# Redesigning a minibinder for a PAS domain-containing protein

The target is a PAS domain-containing protein from Rhodospirillales.

Target sequence: MSGFDADAFAAQIRHPVLRRMFAYWRDKAGARNMPTRADLDPIDFPYALGYVMLVEVERAPLRFRFRLYGSALVKYFADGDYTGKYADQLLPPDYAPFVVAAYTTAVEGGVPRHAQREMVIDRQILNYDVLTLPLAHVRNPDEIAMLLVVMIPAPSMPVL

Starting binder sequence: LDFFKNGKLDYEKLEKFLYRWFENPEFPKKVLKYLKRKAKEAGVEYVNVEQFVKWYNEFKELWKKQ

In silico complex, binder last:
């Protein structure tokens, strides 16, 4: 837990966009466990902008609200903009509990997560890579206030 | 970048993204004003990617000094 191995984690990220995003997040954290949202600027990661979600962590009860839902994700996954909506409201209904569980795990673990997923949505098989990066509360560095989630269809890029 | 169409900055897309990213709306308001002013001073109708990056980063430095 407190022994998070950032180098080992980075080495397991296969998608180059996600590897760059993790390196950026790590750089902005500096000596801290994680950066705040304020430490990050969208102009620094233009290669990922359409694939980013900014998720607010609400507590008592624990809920996850999409503050920003990337334009590429709108087109690819949901054909709808979930900005302002909650993860437990995602469609199809079977998908929502999966996402809520993933975000809950990230918040409770307090460390970056990376996963390669295969999902059936609307009779389509979707393969995607997802990187979940915690962002600290501005006044309480041990509290996760937000999640920066980068989600890319796999394979998203040909080998060029 | 996500806020460009045919190499031209789309202020509506940029504004929408920035207001969703930043909690305090003052930075988005002022950087948008700065970009429009710099474009007018430069005599250009549309801001390209290189100008956007230059002027956005210039404004960030000014904002930090407040």
């Amino acid at each position: 837990m407190s022994g998070f191995d950032a180098d080992a984690f980075a080495a397991q990220i296969r998608h180059p966009v996600l590897r760059r995003m993790f390196a950026y997040w790590r750089d902005k954290a500096g000596a801290r466990n994680m950066p705040t949202r304020a430490d990050l600027d969208p102009i620094d990661f233009p290669y990922a902008l359409g694939y980013v979600m900014l998720v607010e962590v609400e507590r008592a009860p624990l809920r996850f609200r999409f503050r920003l839902y990337g334009s590429a994700l709108v087109k690819y996954f949901a054909d709808g903009d979930y900005t302002g909506k909650y993860a437990d409201q995602l469609l199809p209904p079977d998908y929502a509990p999966f996402v809520v569980a993933a975000y809950t795990t990230a918040v409770e673990g307090g460390v970056p997560r990376h996963a390669q997923r295969e999902m059936v949505i609307d009779r389509q098989i979707l393969n995607y890579d997802v990187l979940t990066l915690p962002l600290a509360h501005v006044r309480n560095p041990d509290e996760i206030a937000m999640l920066l989630v980068v989600m890319i269809p796999a394979p998203s890029m040909p080998v060029l | 970048l996500d806020f460009f169409k045919n190499g031209k900055l789309d202020y509506e897309k940029l504004e929408k993204f920035l207001y969703r990213w930043f909690e305090n709306p003052e930075f988005p308001k002022k950087v948008l004003k700065y970009l429009k002013r710099k474009a007018k001073e430069a005599g250009v109708e549309y801001v390209n990617v290189e100008q956007f990056v230059k002027w956005y980063n210039e404004f960030k430095e000014l904002w930090k000094k407040q």

The structures and outcomes below are all computed, not measured, so real binding could differ from what is described.

## Helix 1 and the loop that follows it

The first variant carried R20→S in helix 1 of the binder. Binding with this substitution was predicted to hold, so the starting design stayed the baseline. R20 had formed a salt bridge with target D81, hydrogen-bonded to T83, and packed against T83 and L68. S20 kept only the packing on L68 and the backbone hydrogen bond to R67. Serine is too short and has no charge to replace the lost contacts, yet their loss cost little in the prediction, perhaps because the backbone contact remained.

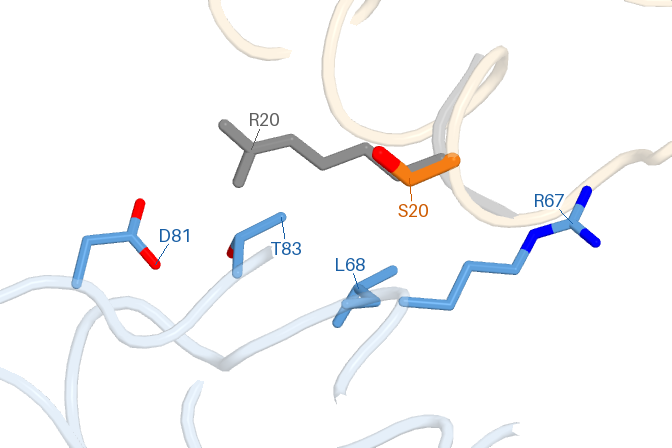
Close-up of R20→S, with the old side chain in gray, the new one in orange and target residues R67, L68, D81 and T83 in blue. In every panel, a dashed line is a polar contact in that particular model; some don't hold up in repeat predictions, and the text doesn't count them.

The next variant carried F17→L, one helical turn earlier. For binding to the target, the substitution was predicted to be inconsequential, and the baseline did not change. F17 had packed on target P42, L49 and L68; L17 still reached P42 and L49 but not L68. Leucine is smaller but still greasy, which probably explains why the exchange was tolerated. Elsewhere, binder F3 gained packing on I43 and E23 a salt bridge with R37, while W21 lost its contact with L68.

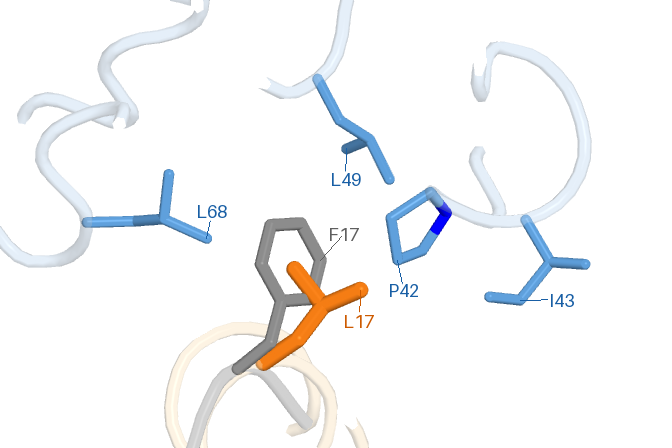
Close-up of F17→L with target residues P42, I43, L49 and L68.

E23→K reversed a charge in the loop just after helix 1. In terms of binding the target, it presumably left the binder on par with the baseline, which was retained. E23 had made a salt bridge with target R67. K23 could not, and it sat near another positive residue, R65, though it still packed on R67. That remaining packing may have offset some of the lost attraction, but the contacts do not fully explain so mild a result.

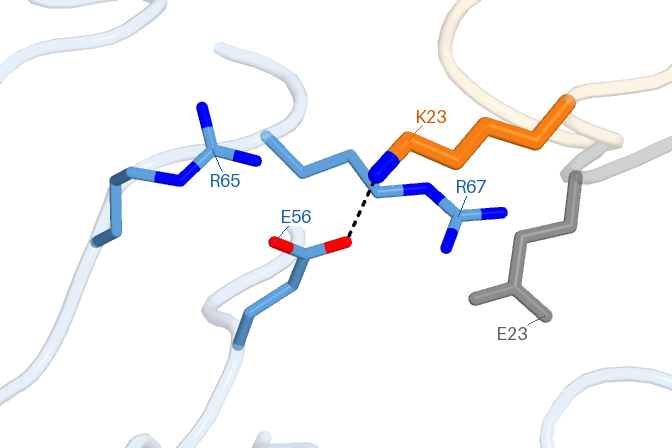
Close-up of E23→K with target residues E56, R65 and R67.

## Helix 3 at D41, and the N-terminal loop

Y56→N changed a residue in helix 3 of the binder. Binding with this substitution was predicted to worsen, and it was not kept. Y56 had hydrogen-bonded to target D41 and packed on both D41 and I43. The model did not place N56 with confidence, so its contacts cannot be compared closely. Asparagine is polar but lacks the aromatic ring, which may be why it was a poor stand-in beside I43.

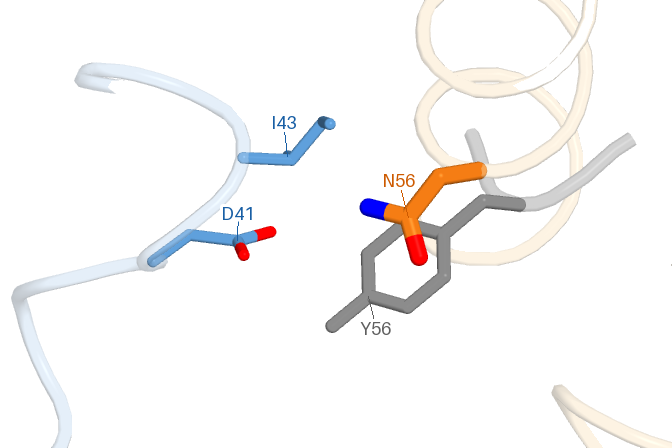
Close-up of Y56→N with target residues D41 and I43.

F3→M altered the binder's N-terminal loop. For binding to the target, this substitution was predicted to be beneficial, and it was carried forward as the new baseline. Both F3 and M3 packed on target L49, so the direct contact hardly explains the gain. The neighbors shifted, however: D2 now packed on S71 and A72, and L1 moved from P46 to Y47. F22 lost its backbone hydrogen bond to R67. The better packing of D2 may have contributed.

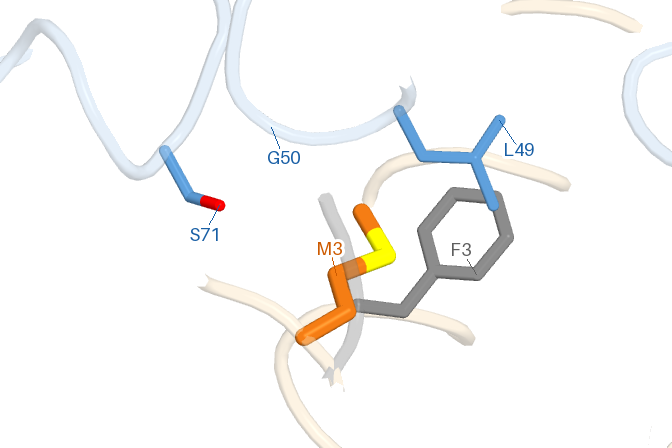
Close-up of F3→M, the old binder laid onto the new pose, with target residues L49, G50 and S71.

## The C-terminal end of helix 1

W21→Y/E23→Q changed two nearby positions at once. In terms of binding the target, the pair presumably made the binder far inferior to the baseline, and it was dropped. W21 had been the most connected residue of the interface: it packed on target R37, L40, P42, F45, L54, L68 and L148, its side chain hydrogen-bonded to the backbone of L40, and its own backbone hydrogen-bonded to R37 and R67. E23 had made a salt bridge with R67. Neither new residue was placed confidently. Tyrosine is smaller than tryptophan and glutamine is uncharged, so either change could have contributed; the variant does not separate them.

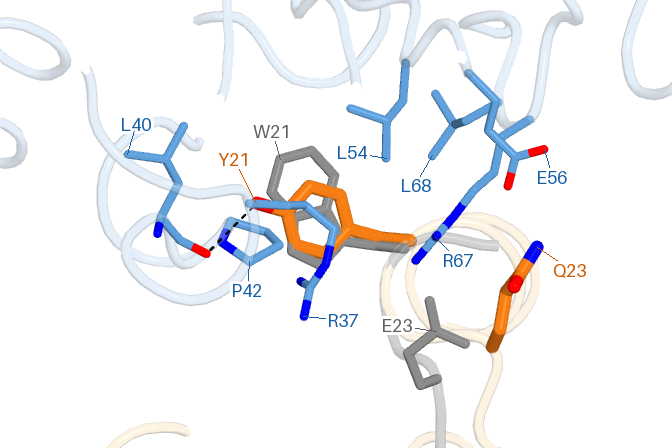
Close-up of W21→Y/E23→Q with target residues R37, L40, P42, L54, E56, R67 and L68.

F22→L came next, in the loop directly after W21. Binding with this substitution was predicted to worsen, and the baseline stood. F22 had packed on target P42, whereas L22 lost that contact and only grazed R37 and R67. Leucine's smaller, non-aromatic side chain may simply fill less of the space by the proline. The surroundings changed too: Y56 lost its hydrogen bond to D41, and binder E23 came near target E56, a residue of like charge, while packing on R67.

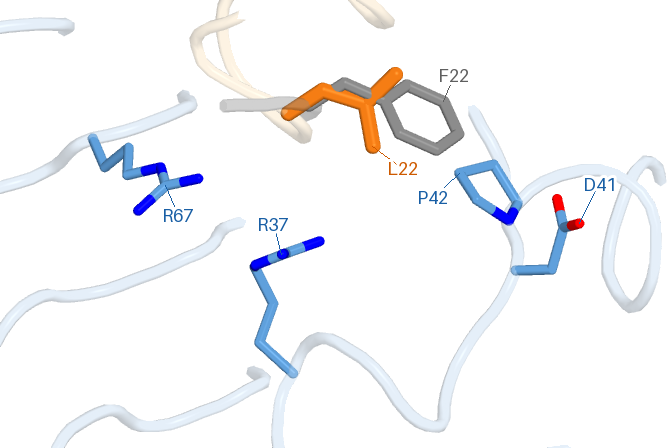
Close-up of F22→L with target residues R37, D41, P42 and R67.

## The binder's first residues

L1→M changed the first residue of the chain. For binding to the target, it was predicted to be beneficial, and it was carried forward alongside M3. Both L1 and M1 packed on target Y47, and no other contact was seen to change. The contacts therefore do not explain the improvement.

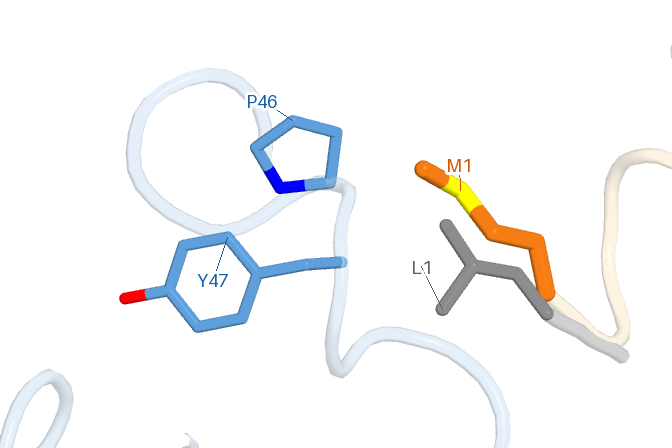
Close-up of L1→M with target residues P46 and Y47.

N6→D introduced a negative charge further along the same loop. In terms of binding the target, it presumably left the binder on par with the baseline, and it was not adopted. Neither N6 nor D6 made a steady contact with the target, which fits the lack of effect.

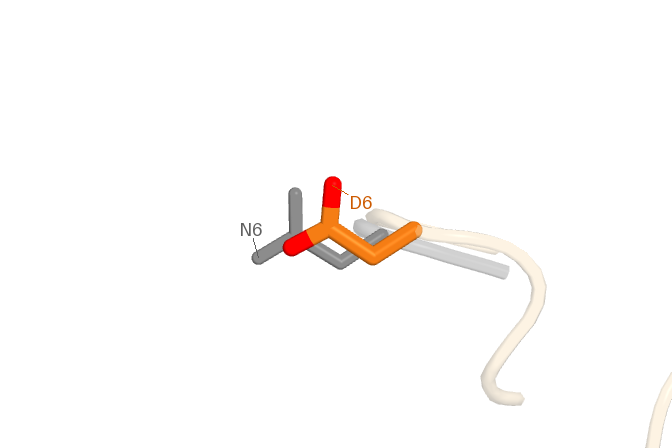
Close-up of N6→D, where no target residue is close enough to be drawn.

M3→W/E23→D combined a change in this loop with one after helix 1. Binding with the pair was predicted to improve, and both substitutions were carried forward. M3 had packed on target L49; W3 covered L49 and P42, as might be expected of a larger aromatic side chain. E23 had made a salt bridge with R67, and D23 made one with both R37 and R67. Around them, M1 moved from Y47 to P46, and D2 packed on L49 instead of S71 and A72. Either substitution, or both, may account for the gain.

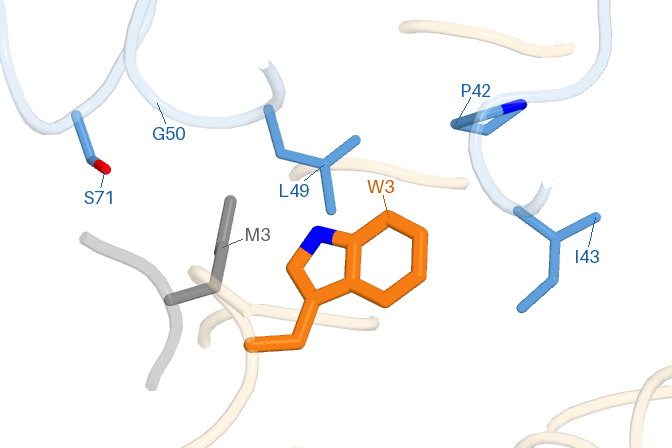
Close-up of M3→W with target residues P42, I43, L49, G50 and S71.

M1→Y returned to the first residue. For binding to the target, the substitution was predicted to be very harmful, and M1 was kept. On paper the contacts grew: M1 had packed on target P46 and L49, and Y1 kept both while adding packing on I43 and a hydrogen bond to that residue's backbone. The contacts thus do not explain the result, though a bulky, rigid ring may fit less comfortably here than flexible methionine.

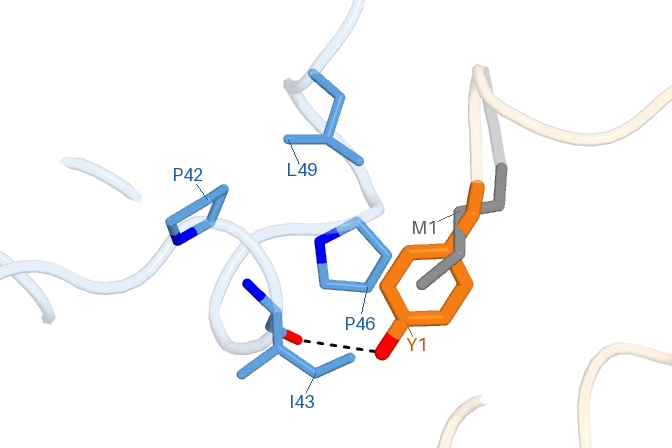
Close-up of M1→Y with target residues P42, I43, P46 and L49.

## Position 23, and helix 3 again

D23→R reversed the charge after helix 1. In terms of binding the target, it presumably made the binder inferior to the baseline, so D23 remained. D23 had formed salt bridges with target R37 and R67. R23 instead paired with target E56 and packed on R67, close to that residue's like charge. The new salt bridge probably did not make up for the two lost ones.

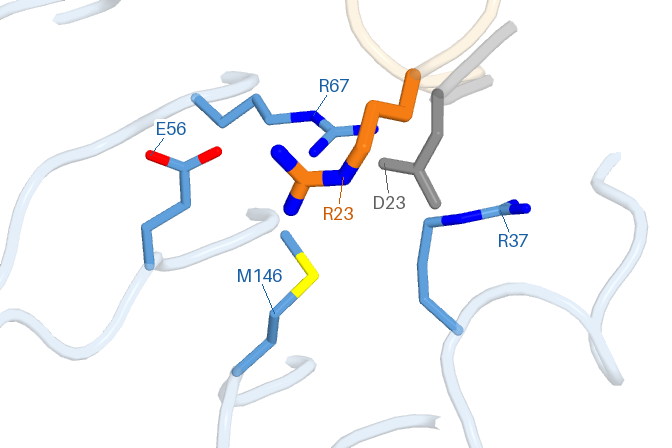
Close-up of D23→R with target residues R37, E56, R67 and M146.

Y56→F removed only a hydroxyl group from helix 3. Binding with this substitution was predicted to worsen greatly, and Y56 was retained. Y56 had hydrogen-bonded to target D41 and packed on D41 and I43; F56 kept only I43. Phenylalanine cannot make that hydrogen bond, which is the likeliest reason for the loss. The N-terminal loop also rearranged: W3 gained a hydrogen bond to S71 but left P42, and D2 traded L49 and G50 for A72. K13 gained packing on S71.

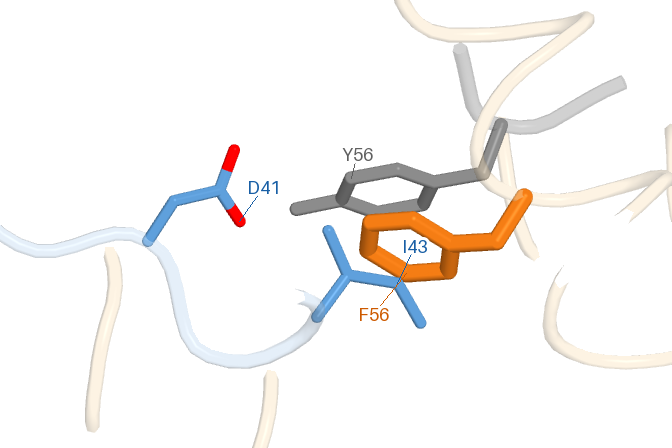
Close-up of Y56→F with target residues D41 and I43.

L18→I/F22→Q paired a change in helix 1 with one in the loop after it. For binding to the target, the pair was predicted to be very harmful, and neither part was kept. L18 had only brushed target P42, and I18 made no steady contact. F22 had packed on P42, while Q22 offered a backbone hydrogen bond to R67 instead. Y56 also stopped packing on D41. Replacing a greasy ring with a polar side chain beside a proline may have hurt, but the two substitutions were not tested apart.

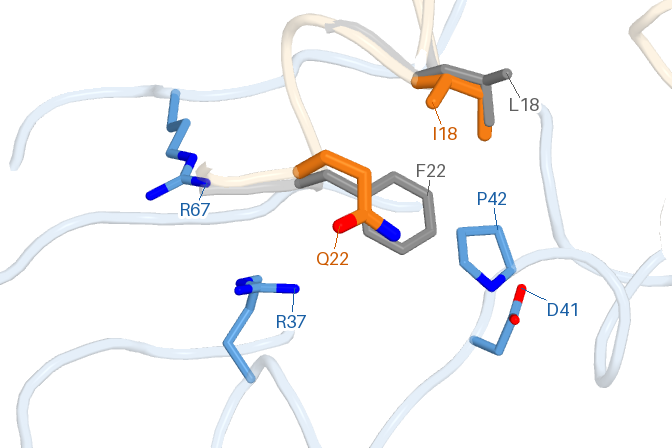
Close-up of L18→I/F22→Q with target residues R37, D41, P42 and R67.

M1→F/D23→G joined the first residue with position 23. In terms of binding the target, the pair presumably made the binder far inferior to the baseline, which was unchanged. F1 kept the packing of M1 on target P46 and L49 and added I43. D23 had made salt bridges with R37 and R67, but G23, with no side chain, barely met R67. The missing charge is a plausible cause, though F1 may share the blame.

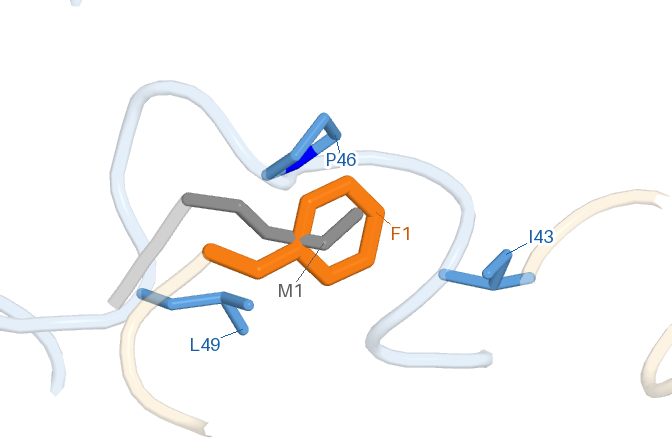
Close-up of M1→F with target residues I43, P46 and L49.

## Along helix 3, and back to the loops

F52→E/K60→R changed both ends of the helix 3 contact. Binding with the pair was predicted to worsen, and it was not carried forward. F52 had packed on target I43, and E52 made no steady contact. R60 kept K60's packing and salt bridge with D41 and added a salt bridge with D44. Putting a charge where a greasy ring had met isoleucine may have been the costlier step, but the pair leaves this open. The N-terminal loop also shifted, with M1 losing P46 and D2 exchanging L49 and G50 for a salt bridge with target K75.

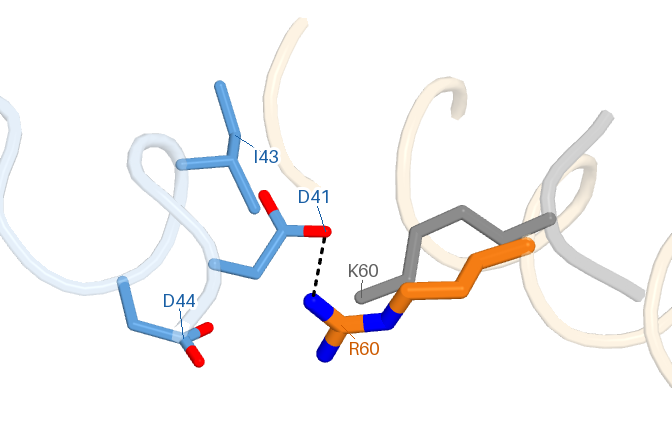
Close-up of K60→R with target residues D41, I43 and D44.

W55→K lay on the same helix. For binding to the target, the substitution was predicted to be harmful, and W55 stayed. Neither W55 nor K55 had a steady contact with the target, so the direct contacts do not explain the loss. Indirectly, D2 lost L49 and W3 lost P42, while V49 and V53 gained packing on P46 and I43.

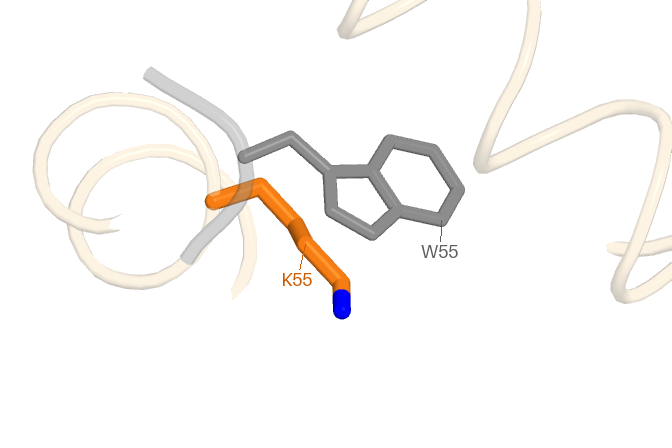
Close-up of W55→K, where no target residue is close enough to be drawn.

D2→K/K60→L changed charge at two distant sites. In terms of binding the target, the pair presumably made the binder inferior to the baseline, and it was set aside. D2 had hydrogen-bonded to target S71 and packed on L49 and G50; K2 kept only G50. K60 had formed a salt bridge with D41, which uncharged L60 could not, and L60 barely approached D41 and I43. Either loss could have mattered.

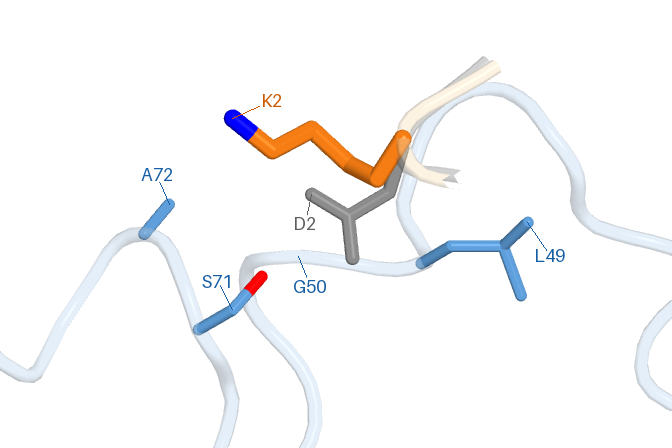
Close-up of D2→K with target residues L49, G50, S71 and A72.

D23→F put an aromatic ring after helix 1. Binding with this substitution was predicted to worsen greatly, and D23 was kept. D23 had made salt bridges with target R37 and R67; F23 packed on R67 and M146 instead, and W21 lost its backbone hydrogen bond to R67. Packing probably could not replace the charge pairing.

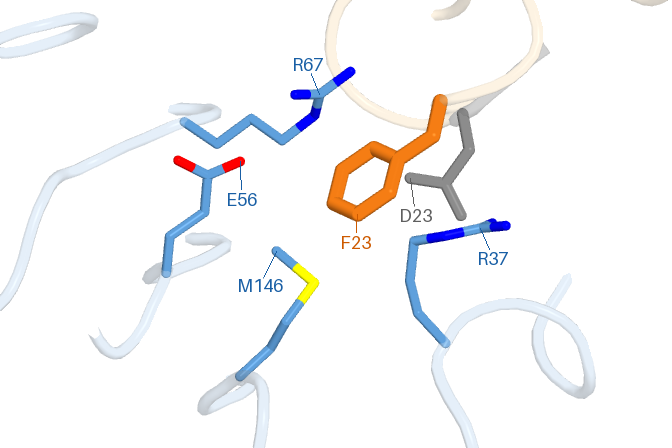
Close-up of D23→F with target residues R37, E56, R67 and M146.

## The best design

The overall best was the M3→W/E23→D variant, which also carried L1→M. It was predicted to bind far better than the starting design.

Final binder sequence: MDWFKNGKLDYEKLEKFLYRWFDNPEFPKKVLKYLKRKAKEAGVEYVNVEQFVKWYNEFKELWKKQ

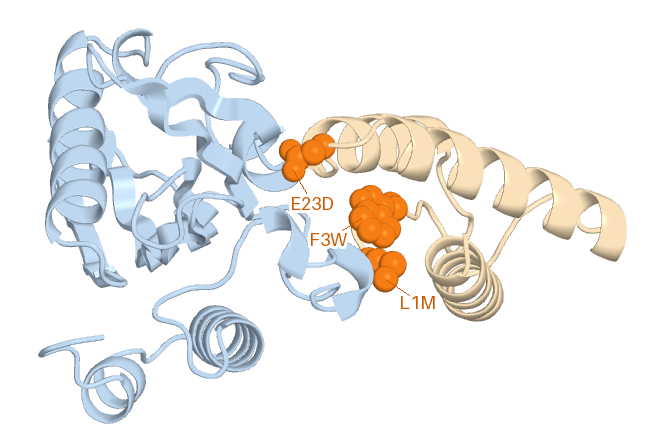
The whole final complex, with the target in pale blue, the binder in pale orange and the side chains that differ from the start as orange spheres.

## What this target wants from a binder

The predictions favor a greasy, aromatic core on helix 1. W21 sits at its center, although its only replacement came together with a change at E23. F22 is best left aromatic beside target P42, since leucine was predicted to be worse. F17 tolerated leucine, and R20 tolerated serine despite its many contacts.

At position 23, the predictions favor a short acid facing target R37 and R67. Arginine and phenylalanine both fared worse than aspartate there, although lysine had matched glutamate in the starting design.

On helix 3, Y56 needs both its ring, to pack on I43, and its hydroxyl, to reach D41. A greasy residue at 52 and a positive one at 60 suit I43 and D41, but their replacements were tested only in pairs.

In the N-terminal loop, methionine is favored at position 1 and tyrosine is best avoided; phenylalanine is suspect, having been tried only alongside D23→G. Position 3 accepts a large greasy side chain, with tryptophan the best so far, though its gain is shared with E23→D. Keeping D2 acidic looks prudent, but that too rests on a paired variant. Finally, W55 shows that a residue without steady target contact can still matter to the prediction.